Designing a minibinder against a bacterial thioesterase

The target is 4-hydroxybenzoyl-CoA thioesterase from Cellulomonas, or possibly one domain of it. The binder is a miniprotein of 65 residues.

Target sequence: MNRYLRLLLVWLRARRSSHTPSAPTPGSPLGEYRTTLRVMPNDLDLLRHVNNGSYLTLLDIGRVDMTLRSGAQSALDARGWFPVVVGESIRFRRSMTLWERFTIVTRVLGWDERVIYLDQRFERTGRDGAVEVVAEAWVVARFLARSGGTVPSPEVAELFGLDPVSPPLPEAVVTWSRALDLAHRAV

Starting binder: SFYNEDKYELVDDLVYDEDTDDYLVSFELIDRKTGEVVSMLYHIVPKDEVNDFLKKVYDYVRRNQ

A model of the two together, with the target as the first chain:
């Protein structure tokens, strides 16, 4: 029940976003999906910086946007498949302030049998017009079926138009996953 | 937070979910000089695995700072 409520809230927030991604992701579904938003008042903490928990919610919006724009959402809904985040790692480089426009860049890195790895980052255009990275994240997700159980990652990949064989994962991601036992941990 | 170097402190927080028998485990890595959070980890971990997971995160962060 709690898990379904969190997913519903992510879906409701993604549907309420007033911002449409400005450019299609070129090429393969393994390419980058770009979601442009503005910092809103309810994203801020009392110190007028984006709340750390708000970054998690904003990352969710980016992933939902990727799923919608990939065309996979209707096939997932038909099967009763839905994503659950197993873990996230976020590194903060800069803070964002009210009304700043930023872009969430989302890309699938690869998968093993049980989990899918994503790279996400927050970018903004600085005062000189240069792109600045505000924060970087790795996300580990799996898909569950409403009928029960974990959906094998290759089957999910096929719905996203991907080869069921994963591309090689970056070495740093493999090291991270192994250190925390992310691929084999039961959730 | 015993393993953080002279620069950083690692702070954990656990929230138990009775419906799933899981912990929501979050970590914040804090710059001691500025008090700013420089990274965050967020994981859902079964109750019977949470102590082992905490150990693994502390070991991982110590080795990769």

The site centres on a target strand running from V85 to F92. Target N52 and L56 sit in one nearby helix, and W176, A179 and L180 in another, followed by D181 and L182 in a loop. The starting binder lays its third strand along the target strand and rests its helix near target L180.

Everything said here about structure and binding comes from computed predictions, with nothing measured. Each mutant is made from the current lead, the best design so far, and compared with it. All swaps are in the binder.

1. Does the binder bind the target better with D17S/H43E/K56M? Result: No, it is predicted to bind worse, and the starting design remains the lead. Binder H43, in the third strand, lies against target G87 and L182, while D17 in the first strand and K56 in the helix only graze the target. The mutant cannot be placed reliably, so its contacts are unknown. Together the swaps alter three charges or polar groups, and none can be singled out.

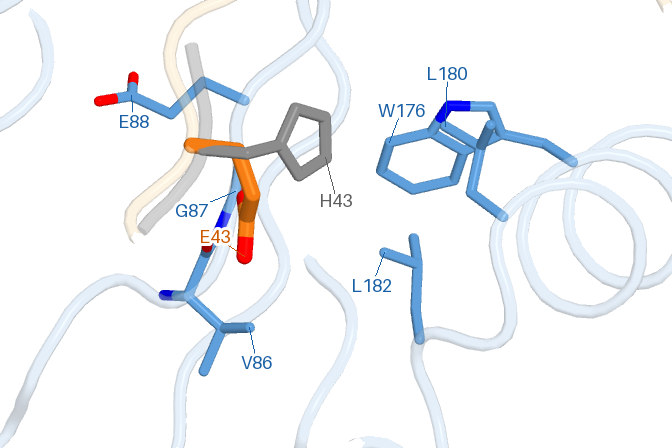
H43E overlaid on the lead's pose near target G87, L180 and L182, with the old side chain gray, the new one orange and target residues blue. Dashes in these pictures mark polar contacts in a single prediction; some don't hold up in repeat predictions, and the text doesn't count them.

2. How would binding shift if the binder took on H43Y? Result: It would likely weaken, so the swap is dropped. This time position 43 changes alone, and that is enough to leave the binding arrangement uncertain. Tyrosine is larger than histidine, and its rigid ring may not fit the space beside target G87 and L182.

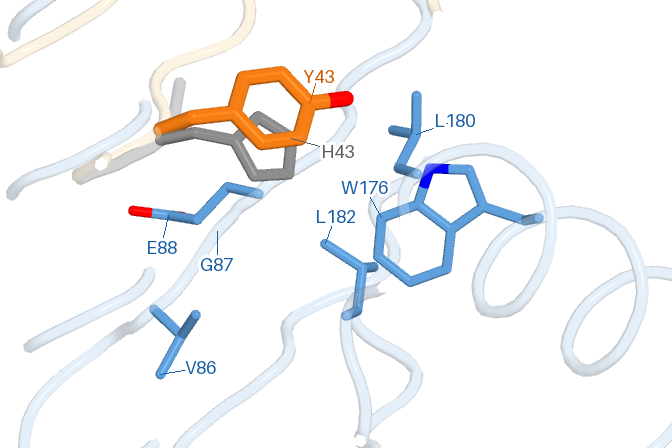
H43Y overlaid on the lead's pose, with target G87, L180 and L182.

3. Rate L41A/H43G as a modification to the binder's binding. Result: Harmful, most likely, and the lead is unchanged. In the lead, binder L41 meets target S89, and H43 meets target G87 and L182. No dependable complex emerges once both are trimmed. Lost side-chain packing is a plausible cause, as is glycine's tendency to loosen a strand.

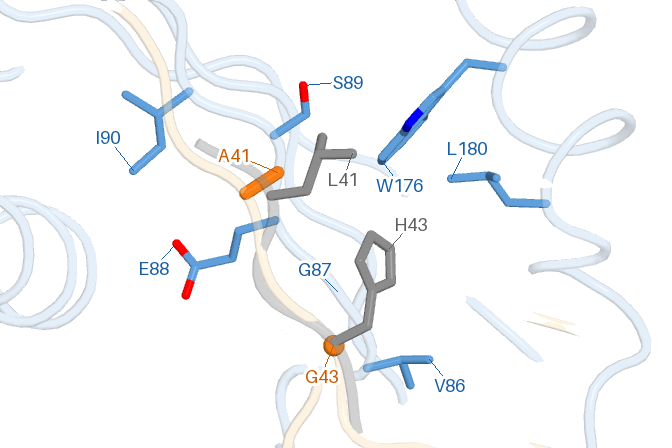
L41A/H43G overlaid on the lead's pose, with target G87, S89 and L180.

4. Does the binder bind the target better with E28N? Result: No, the prediction is worse, and E28 stays. This residue in the binder's second strand only brushes target N52, yet the mutant has no convincing placement. Asparagine is shorter and uncharged, but so light a contact does not explain the loss.

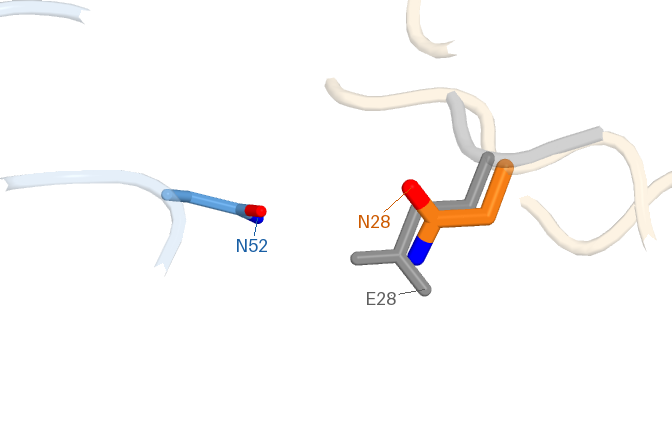
E28N beside target N52.

5. How would binding shift if the binder took on V45Q/K56F? Result: It would likely weaken, and neither swap is kept. Binder V45, in the third strand, grazes target R185, and K56 makes faint contact with target A179, L180 and D181. How the mutant would sit is unclear. Removing a positive charge near the acidic D181 may hurt, though V45Q could equally be responsible.

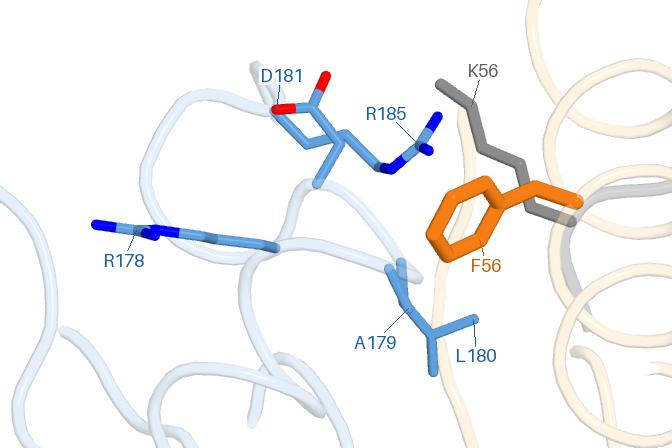
K56F overlaid on the lead's pose near target A179, L180 and D181.

6. Rate Y42R as a modification to the binder's binding. Result: Beneficial, most likely, and this mutant becomes the lead. Binder Y42, in the third strand, leans on target L56 and shares a backbone hydrogen bond with target E88. Arginine preserves both and adds a salt bridge to E88. The gain probably comes from its two-part character: a hydrocarbon stem to lie against leucine and a positive tip to pair with glutamate.

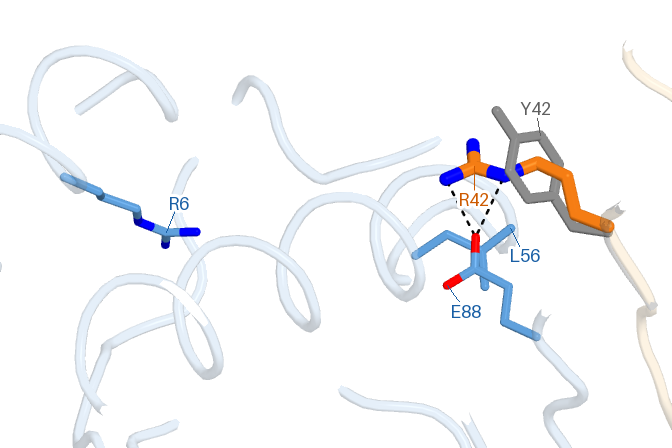
Y42R with target R6, L56 and E88.

7. Does the binder bind the target better with D22E/S39L? Result: Yes, it is predicted to bind better, and both swaps enter the lead. Position 22, in the binder's second strand, skims target V187 before and after. In the third strand, L39 keeps the serine's contact with target R91 but gives up its hydrogen bond to the backbone of target I90. Binder P46 also loses contact with target A186. Leucine may cover the stem of R91 better, but the contacts show no clear gain and the swaps are not tested separately.

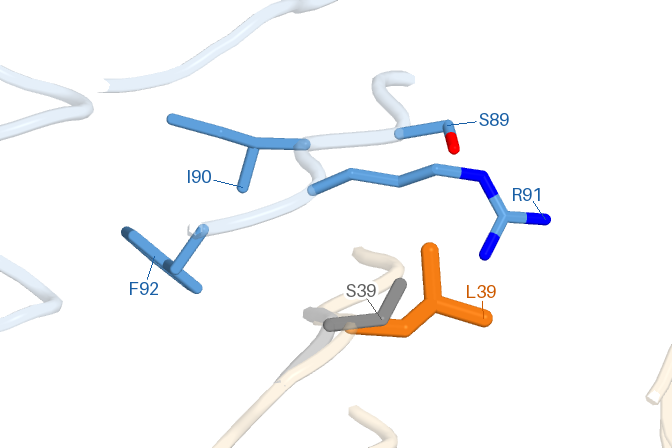
S39L with target S89, I90, R91 and F92.

8. How would binding shift if the binder took on M40S/D52I? Result: It would likely weaken sharply, so the lead stands. Binder M40, in the third strand, nestles among target N52, L56, I90 and F92, and its backbone bonds to I90. Binder D52, in the helix, has no lasting target contact. The mutant finds no trustworthy position. M40S is the likelier culprit, since a small polar serine would leave that largely hydrophobic patch unfilled, though D52I is not cleared.

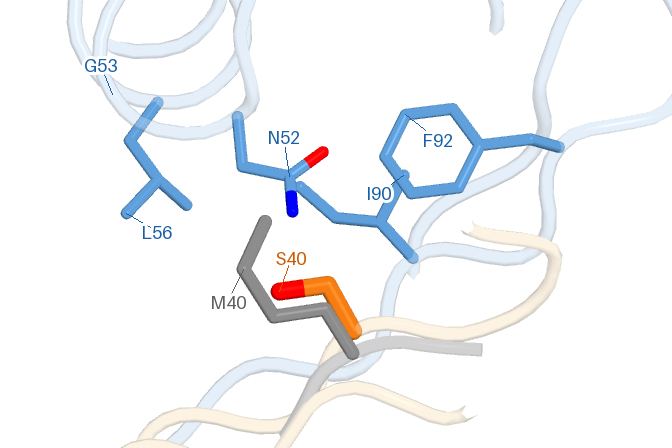
M40S with target N52, L56, I90 and F92.

9. Rate F2G/H43K/F53H as a modification to the binder's binding. Result: Beneficial, most likely, and all three swaps are carried forward. Binder position 2, in a loop, stays off the interface. K43 loses the histidine's contact with target G87, keeps L182, and hydrogen-bonds to the backbone of target L180 and D181. In the helix, F53 rested on target R185, whereas H53 just grazes target L180. New packing also joins binder L41, R42 and K56 to target L180, E88 and D181, respectively. Lysine may offer a flexible reach to backbone carbonyls that glutamate, tyrosine and glycine lack, but the credit belongs to the set.

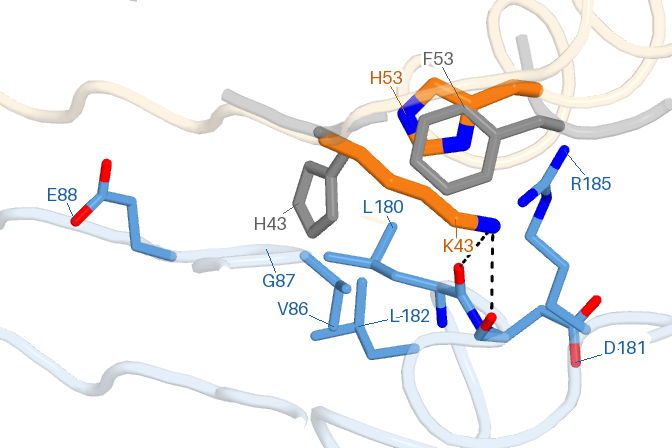
H43K/F53H with target G87, L180, D181, L182 and R185.

10. Does the binder bind the target better with L24D/F27N/R63K? Result: Yes, the prediction is better, making this the current lead. Binder positions 24 and 27, in the second strand, turn from hydrophobic to polar, and position 63, in the helix, stays positive. None has a persistent target contact before or after, and binder K56 loses its packing against target D181. The contacts do not account for the improvement.

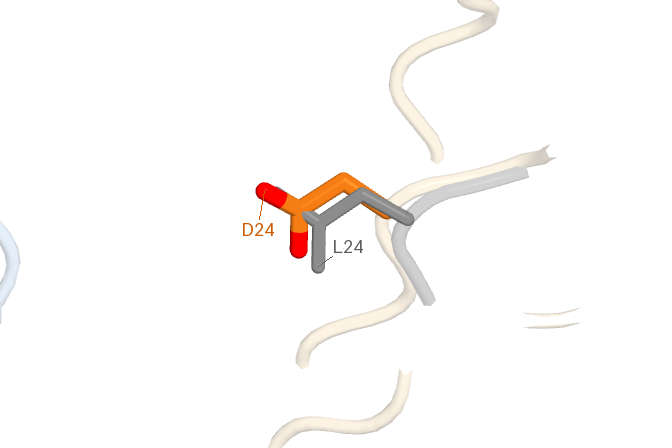
L24D, with no target residue near enough to draw.

11. How would binding shift if the binder took on E49D? Result: It would probably not shift, and the lead keeps E49. Neither side chain at this position in the binder's helix engages the target consistently. Shortening it while retaining the charge presumably gives the target little to notice.

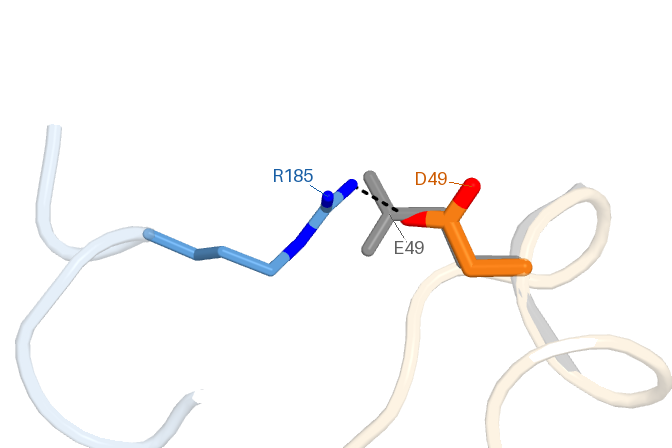
E49D with target R185.

12. Rate L41G/R42K/H53L as a modification to the binder's binding. Result: Very harmful, most likely, and the swaps are discarded. In the lead, binder L41 lies against target S89 and L180, R42 contacts target L56 and bridges to E88, and H53 brushes target L180. The mutant cannot be positioned with any assurance. Glycine removes the side chain at 41, and lysine, though still positive, lacks arginine's broad hydrogen-bonding tip. Both mutants that shrink L41 fare worse, but each carries other swaps.

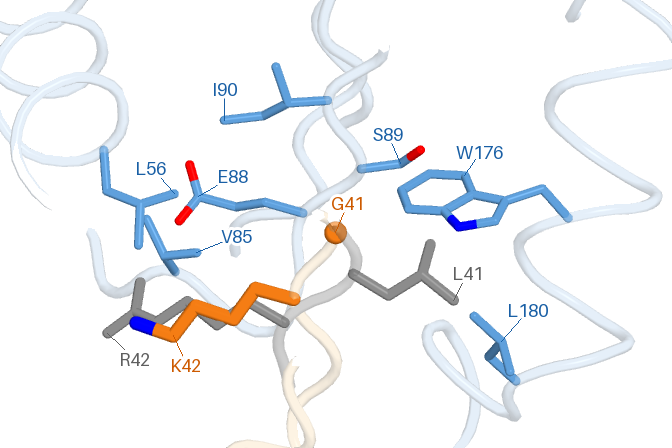
L41G/R42K overlaid on the lead's pose, with target L56, E88, S89 and L180.

13. Does the binder bind the target better with V37F/K56F/Q65W? Result: No, it is predicted to bind far worse, and the lead holds. In a binder loop, F37 keeps the valine's contacts with target N52 and F92 and adds N51 and Y55. F56 trades a salt bridge to target D181 for packing against A179 and L180. The binder's last residue grazes target R91 either way. Binder E28 and M40 gain contact with target N52 and I90, respectively, but L41 leaves target L180 and Y60 leaves target W176 and A179. The bulky rings may be winning local contacts at the cost of unseating the binder's helix.

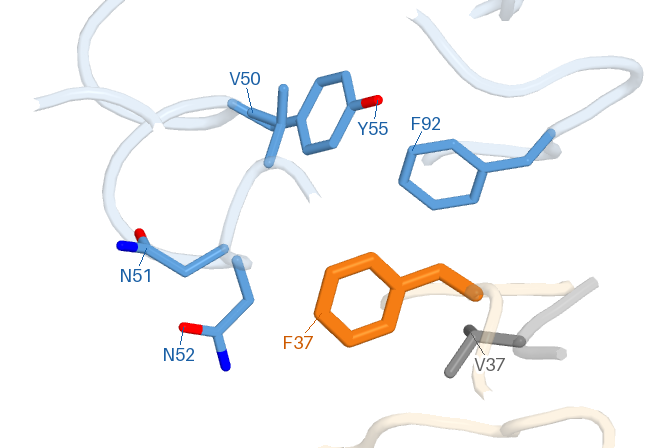
V37F with target N51, N52, Y55 and F92.

14. How would binding shift if the binder took on E5T/S26I? Result: It would probably strengthen, and the lead takes both swaps. Binder position 5, in a loop, remains out of contact. In the second strand, I26 lightly touches target L56, where serine made no regular contact, and binder M40 gains packing against target I90. Isoleucine favors strands and may extend the hydrophobic surface facing L56, although its effect cannot be separated from that of E5T.

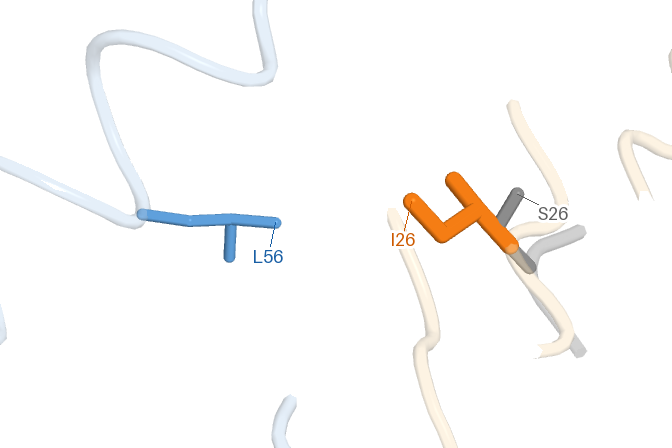
S26I beside target L56.

15. Rate Q65Y as a modification to the binder's binding. Result: Neutral, most likely, so Q65 is retained. Glutamine and tyrosine at the binder's end both merely skim target R91, and binder L39 loses its contact with that arginine. A chain end is often mobile, which may be why the ring brings no benefit.

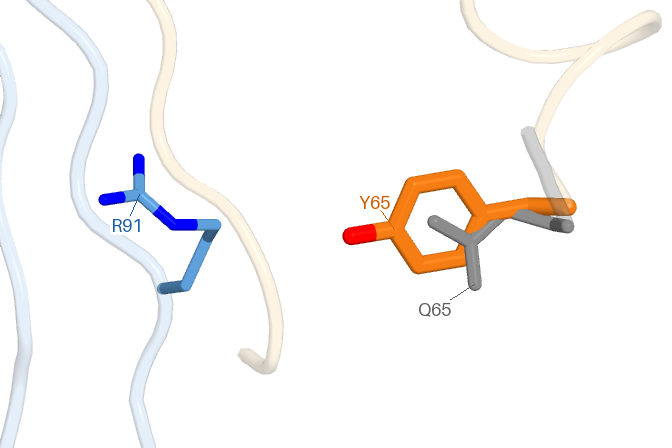
Q65Y beside target R91.

16. Does the binder bind the target better with V38S/M40H/R42M? Result: No, the prediction is far worse, and the lead is kept. All three positions lie in the binder's third strand and retain their backbone hydrogen bonds to target F92, I90 and E88, respectively. Binder I44 even gains contact with target V86. However, H40 loses target N52 and puts a polar ring against L56, I90 and F92, while M42 still touches E88 but loses the salt bridge and the contact with L56. This suggests that strand pairing needs suitable side chains to support it.

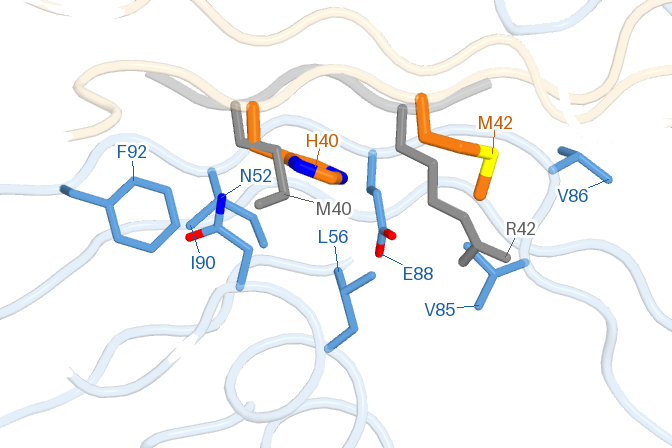
M40H/R42M with target N52, L56, E88, I90 and F92.

The best design overall is mutant 14, which carries F2G/E5T/D22E/L24D/S26I/F27N/S39L/Y42R/H43K/F53H/R63K. It is predicted to bind far better than the starting design, and its interface is modelled with confidence.

Final binder: SGYNTDKYELVDDLVYDEDTDEYDVINELIDRKTGEVVLMLRKIVPKDEVNDHLKKVYDYVRKNQ

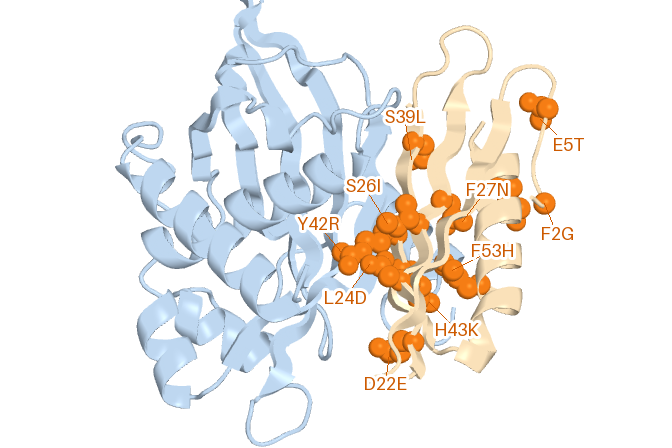
The whole final complex, with the target pale blue, the binder pale orange and side chains that differ from the start as orange spheres.

The predictions favor a binder that pairs a strand with the target's, using the backbones of binder V38, M40, R42 and I44 to bond to target F92, I90, E88 and V86. Along that strand they favor a flexible hydrophobic side chain at 40 for target L56, I90 and F92, leucine at 41 for target S89 and L180, arginine at 42 for target E88, and lysine at 43 for the backbone of target L180 and D181. Of these choices, only arginine is supported by a gain from a lone swap.

Around the strand, the favored design sets binder E28 against target N52, V37 against F92 and L39 against R91. Its helix offers a positive K56 to target D181 and an aromatic Y60 to target W176, A179 and L180. The predictions argue against tyrosine at 43 and asparagine at 28. On the weaker evidence of combined swaps, they also discourage polar residues at 40, small ones at 41, glutamate or glycine at 43, and replacing R42 or K56.